# Shaping a minibinder against a DUF721 protein

The target is a DUF721 domain-containing protein from Bacteroidota.

Target sequence: MGKGNEYTLKEAIEAMLHAYKLDGKLSEVKLIGTWEKVMGPAIQKYTRKIFIRNRVLYVELASAVLREELSYGKSKIVQSLNEECGGQIIDDIVLT

Starting binder: SNKKKKKATRSLKKIESSLTKSADKAQKAQKKDPGSEKISDLVIALRFAIAYVSLAILDIQNA

Backbone model:
């Protein structure tokens, strides 16, 4: 006697996103969207590019001083971004 | 307006220098007590403050 496996609407959407390899990309988009919330509008203004590759956040900054000083708290930045997104989306940040 | 920009920049650079001295002092204390979360948090806070002051200087220079 087999059990029926019925998805709730949420479970069905999640399964479809996973099947199309979209769930990871949606989490990445969410994390990138939180950059300004976590770091503030001043740093956002001097952020030229931001993207994720292989669980690493790459942030191109328009200031060498900004890169140098933020490097002291890379682990705190990673923690704050992941916490805001409710998951462990990135393992590291590279400031370029 | 260039005179006002230069005066504001000098004031911000003095603040930046003071923060840098404080950060260097905190980092020396961190070397003596590397497990202190309180000292580590202080170092990060000071370095981030330096970053924000540097952006304020850039904003003036680009205005």
């Amino acid at each position: 006697m087999g059990k029926g496996n019925e998805y709730t609407l949420k479970e069905a959407i999640e399964a479809m996103l996973h099947a199309y390899k979209l769930d990871g990309k949606l989490s990445e988009v969410k994390l990138i969207g939180t950059w300004e919330k976590v770091m503030g509008p001043a740093i956002q203004k001097y952020t030229r590019k931001i993207f994720i590759r292989n669980r690493v956040l790459y942030v191109e900054l328009a200031s060498a001083v900004l890169r140098e000083e933020l490097s002291y708290g890379k682990s705190k930045i990673v923690q704050s971004l992941n916490e805001e997104c409710g998951g462990q989306i990135i393992d590291d940040i590279v400031l370029t | 307006s260039n005179k006002k920009k230069k005066k504001a920049t000098r004031s911000l650079k003095k603040i930046e220098s003071s923060l840098t001295k404080s950060a260097d002092k905190a980092q020396k204390a961190q070397k003596k007590d590397p497990g202190s979360e309180k000292i580590s948090d202080l170092v990060i806070a000071l370095r981030f403050a330096i970053a924000y002051v540097s952006l304020a200087i850039l904003d003036i220079q680009n205005a």

Every structure and outcome here comes from computation, and no affinity was measured.

## The patch around target Y46

The first candidate combined R47H and L55A in the binder's second helix. R47 had leaned on target E69 and Y72, forming a salt bridge with the glutamate, while L55 nestled among target A42, I43, Y46 and L66. Against the starting design, the predicted outcome was a loss.

H47 hydrogen-bonded to E69 and still touched Y72, but A55 reached only Y46. Binder A51 picked up target L70, and binder D59 settled against target K45. Either swap could have caused the decline.

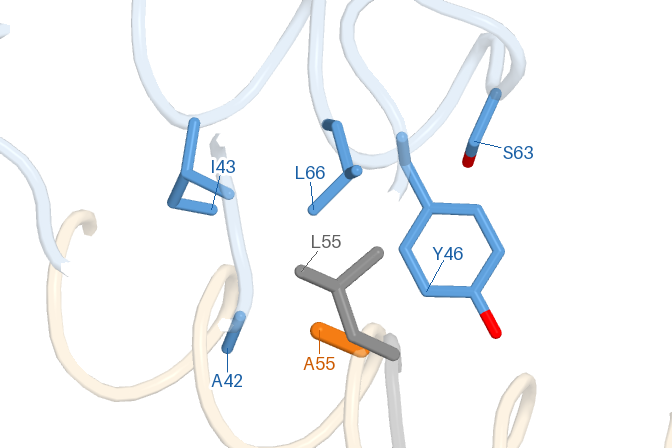
L55A beside target A42, I43, Y46, S63 and L66, with the old side chain gray, the new one orange and target residues blue. In every panel, a dashed line is a polar contact in that particular model; the discussion ignores those that don't recur across predictions.

Next came L55I with L58M. Both leucines had rested against target Y46, with L55 also covering the nonpolar residues nearby. The predicted effect on binding was neutral, so the starting design stayed. I55 kept the leucine's partners, and M58 added target S63 to its Y46 contact. Similar hydrophobic side chains seemed to do much the same job.

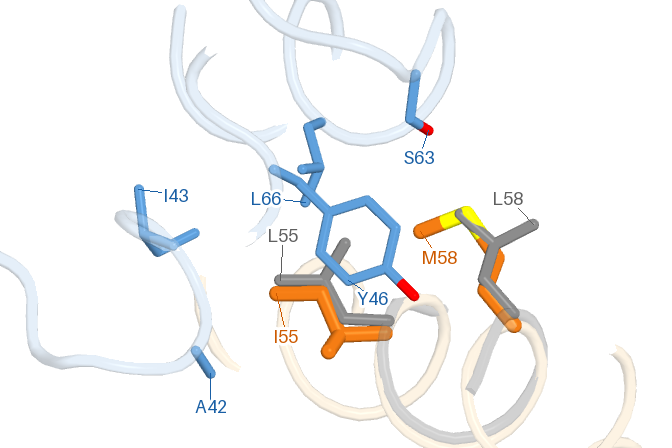
L55I and L58M with target A42, I43, Y46, S63 and L66.

L55A was then tried alone, shortening the side chain that met target A42, I43, Y46 and L66. Predicted binding strength shrank sharply, and the binder could not be placed reliably. Lost hydrophobic contact may have mattered in this particular sequence, though the first candidate had docked with the same alanine.

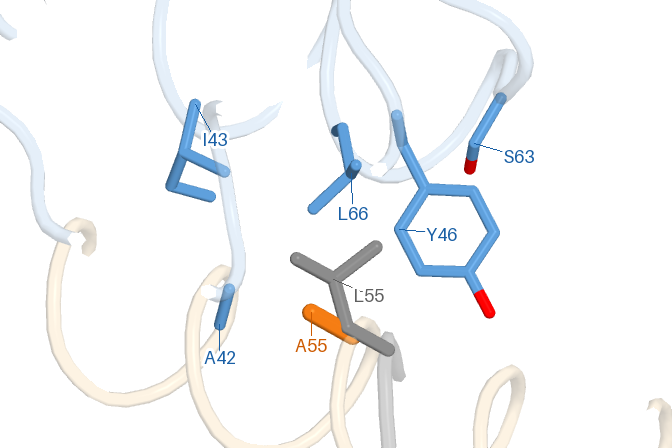
L55A near target A42, I43, Y46, S63 and L66.

## Around target E69 and Y72

Q27H changed a glutamine in the binder's first helix that lay against target Y72. The result was a steep decline in predicted binding. H27 found no lasting partner. Perhaps its rigid ring could not follow the flexible glutamine's path, although so small a lost contact hardly explains so large a drop.

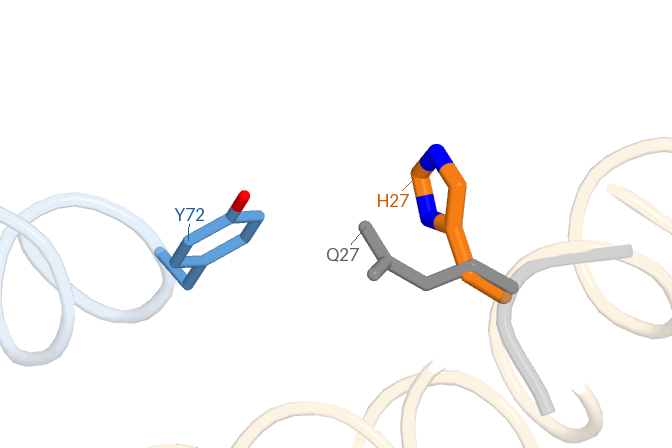
Q27H next to target Y72.

Another candidate paired R47N with A51Y, replacing binder residues that both touched target E69. It was predicted to hold the target far more loosely than the best design so far, and its placement was uncertain. Asparagine is neutral and much shorter than arginine, and tyrosine may have crowded a space that fitted alanine. Their effects could not be separated.

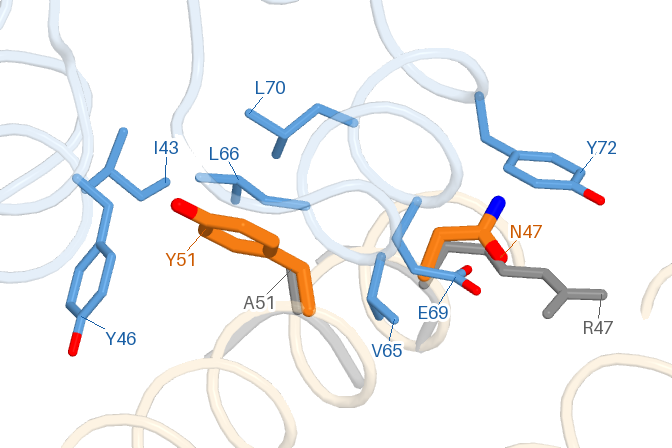
A51Y and R47N laid onto the earlier design's pose, with target I43, Y46, V65, L66, E69, L70 and Y72.

## The binder's first helix and the neighboring interface

E16R was combined with L55A. Binder E16 had no regular partner on the target, while L55 still filled the patch beside target Y46. Predicted recognition improved, and this became the best design so far.

R16 also stayed clear of the target. As in the first candidate, A55 touched only Y46, binder A51 gained target L70, and binder D59 lay against target K45. Binder S54 eased away from target V65. Since L55A alone had fared so badly, E16R made the difference in the alanine background. The contacts do not show why, though reversing a charge could have altered the binder's own stability or its longer-range electrostatics.

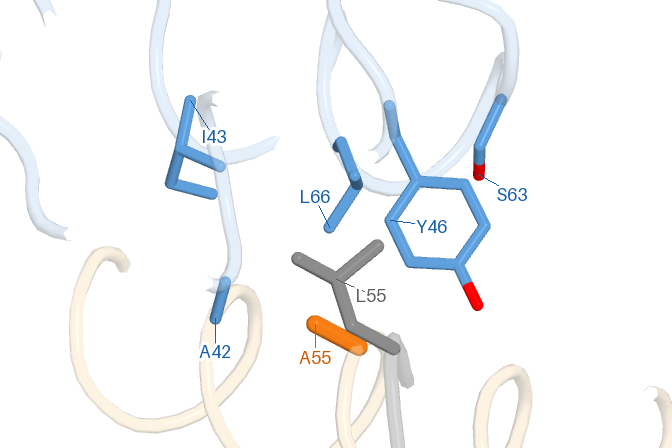
L55A with target A42, I43, Y46, S63 and L66.

On that new background, T20Y replaced a first-helix threonine that had no consistent contact with the target. The computed outcome was a gain, and the swap was kept. Y20 just grazed target V65 and E69, and binder R47 acquired a hydrogen bond to target Y72. The larger ring may have supported the edge of the interface, but its direct contribution looked small.

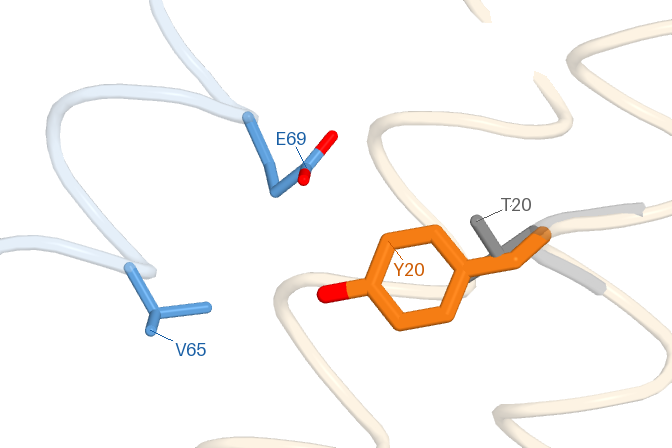
T20Y beside target V65 and E69.

## Along the target helix from V65 to K76

V43F and I44Q arrived together. Binder V43 had only brushed target Y72, and binder I44 sat over target G73. The predicted effect was strongly unfavorable, leaving no dependable docked structure. Glycine exposes a stretch of helix backbone that a nonpolar side chain can cover, so glutamine may have been a poor substitute. The bulky phenylalanine could equally have interfered.

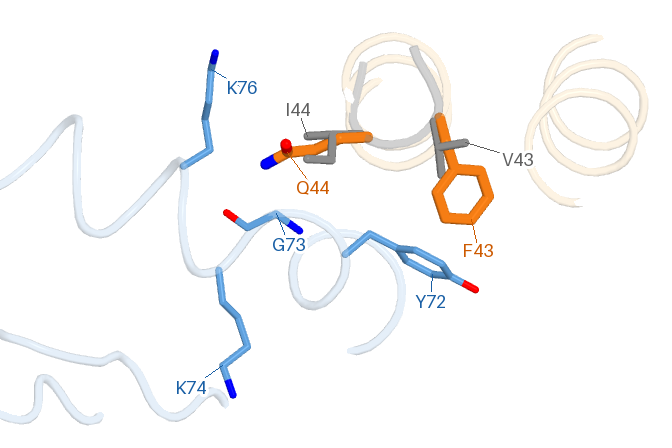
I44Q and V43F overlaid on the earlier design's pose, with target Y72, G73, K74 and K76.

The next candidate carried R47K and S54E. Binder R47 had a salt bridge to target E69 and a hydrogen bond to Y72, while binder S54 skimmed target V65 and L66. Predicted binding weakened greatly, and the arrangement of the chains was unclear. Lysine preserves the charge but lacks arginine's flat end, and glutamate brings a charge close to nonpolar residues. Either might have been responsible.

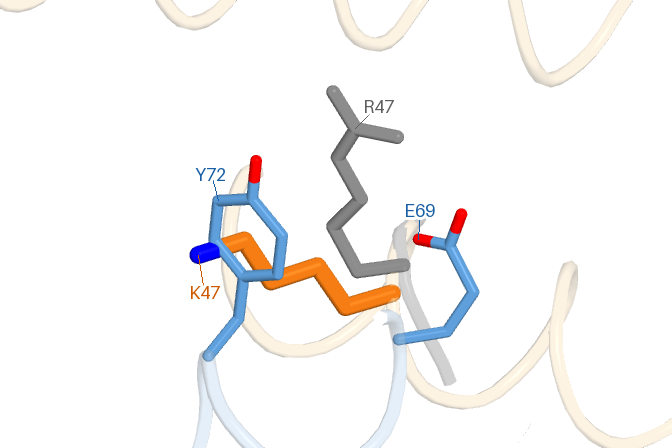
R47K superimposed on the earlier design's pose, with target E69 and Y72.

R47Q changed only that arginine, with its links to target E69 and Y72. Modelled binding declined steeply, again without a trustworthy pose. Glutamine can donate hydrogen bonds, but that ability was apparently insufficient here.

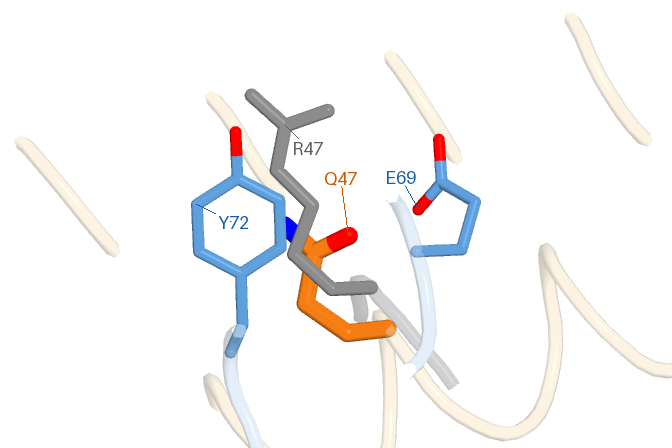
R47Q near target E69 and Y72.

R47H put a histidine in place of the same arginine, between the same target partners. This candidate was predicted to grip more tightly and became the best design so far, now carrying E16R, T20Y, R47H and L55A.

H47 hydrogen-bonded to E69 and lay against both E69 and Y72, so the salt bridge was dispensable. Arginine and histidine both offer a broad, flat group with hydrogen-bond donors, which may suit a site between a glutamate and a tyrosine. The swap had also appeared in the weaker first candidate, which lacked R16 and Y20.

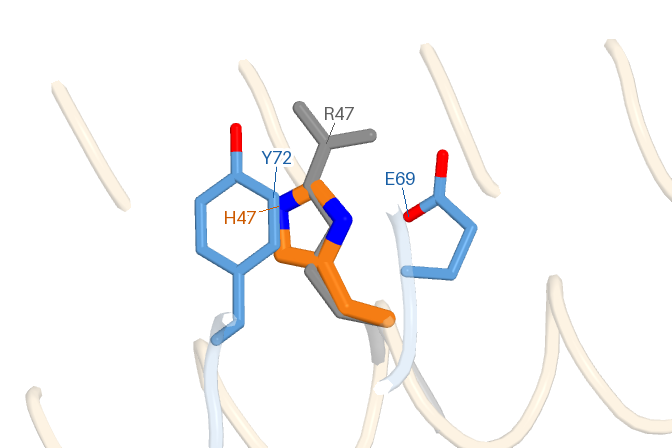
R47H with target E69 and Y72.

## The interface's two ends, near target K76 and Y46

I44Q returned, this time with A55L. Binder I44 now covered target G73 and K76, while A55 made only glancing contact with target A42, Y46 and L66. Predicted recognition was far poorer than for the best design so far.

Q44 stayed on G73 and hydrogen-bonded to target S75 and the K76 backbone, and L55 regained its original contacts. Binder Q27 and F48 also picked up target Y72 and K76, respectively. However, the salt bridge from binder D41 to target K76 disappeared, as did the contacts of binder A51 with target L70 and binder Y52 with target A42. The new interactions may have come at the cost of the overall fit, though neither swap could be singled out.

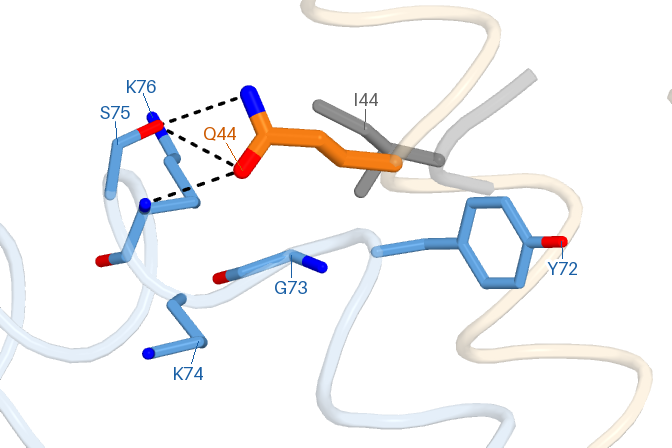
I44Q among target Y72, G73, K74, S75 and K76.

H47P was paired with D59N. Binder H47 had engaged target E69 and Y72, while binder D59 formed a salt bridge with target K45 and hydrogen bonds with Y46. The predicted outcome was a heavy loss, with no convincing placement. Proline tends to break a helix, and asparagine lacks the charge for a salt bridge, so both were plausible causes.

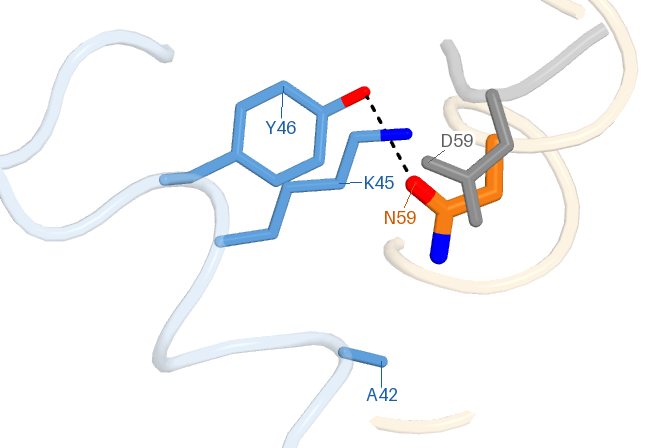
D59N beside target A42, K45 and Y46.

## The binder's outer positions and the Y46 patch

D24K reversed a charge in the binder's first helix, at a position with no persistent target contact. Its predicted effect was neutral, and it was not kept. K24 found no partner either, suggesting that this charge mattered little to the interface.

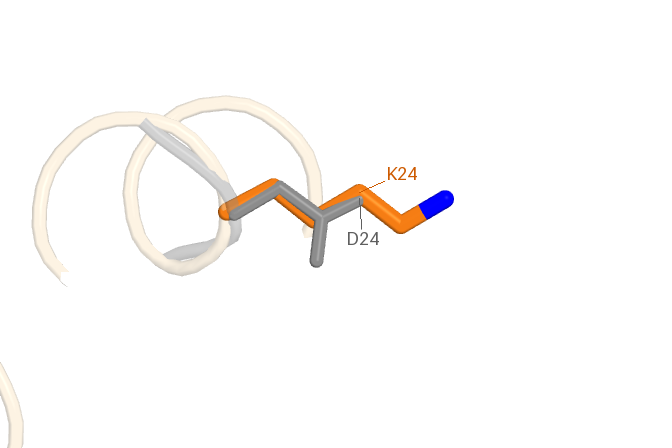
D24K, with no target residue close enough to draw.

A55I enlarged the binder alanine that lightly touched target A42, Y46 and L66. Predicted binding strength fell, so alanine stayed.

I55 pressed against those residues and target I43, and binder S54 regained target V65. But binder A51 traded target L70 for E69, binder I44 lost target K76, and binder D59 lost a backbone hydrogen bond with target Y46. A larger side chain seemed to shift how the whole helix sat. Isoleucine had been tolerated in the starting background, so the preferred size probably depended on the surrounding sequence.

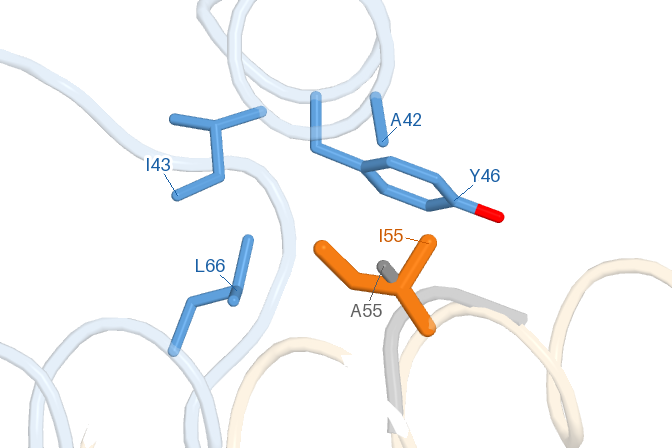
A55I with target A42, I43, Y46 and L66.

S17A replaced a serine in the binder's first helix that had no stable target contact. Predicted binding was essentially unchanged, and the swap was left out. Alanine generally favors helices, but A17 made no regular contact and brought no evident benefit.

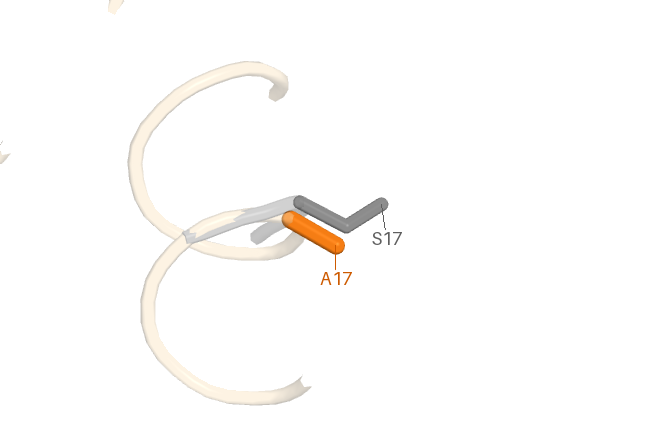
S17A, with no target residue near enough to show.

## What this target wants

The best design overall carried E16R, T20Y, R47H and L55A. It was predicted to bind far better than the starting design, with a confidently modelled interface.

Final binder: SNKKKKKATRSLKKIRSSLYKSADKAQKAQKKDPGSEKISDLVIALHFAIAYVSAAILDIQNA

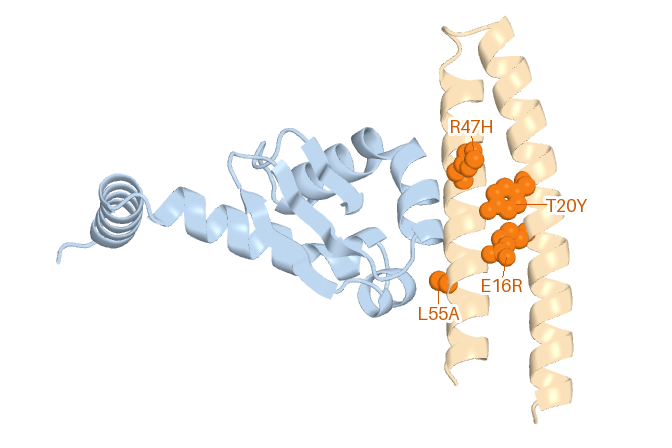
The final complex, with the target pale blue, the binder pale orange and the side chains that differ from the start as orange spheres.

The predictions favor a binder whose second helix carries the interface. Its nonpolar center places I44 over target G73 and K76, F48 against target L70, G73 and I77, and a small A51 beside target L70. Binder I50 rests on target E69, while binder Y52 covers target A42 and I43 and hydrogen-bonds to the M39 backbone. Acidic residues anchor the ends, with binder D41 meeting target K76 and binder D59 meeting target K45. Binder L58, D59 and N62 surround target Y46. Most of these roles rest on the modelled structure, without single swaps to test them.

At binder position 47, the predictions favor a broad, flat hydrogen-bond donor facing target E69 and Y72, with histidine ahead of arginine and glutamine far behind. In the first helix they favor tyrosine at 20, and arginine at 16 alongside alanine at 55. That alanine depends on context and fared badly alone.

The predictions argue against Q27H and against enlarging position 55 in the final background. Glutamine at 44, bulk at 43 or 51, glutamate at 54, proline at 47 and removing the charge at 59 also warrant caution, although each was tried only in combination.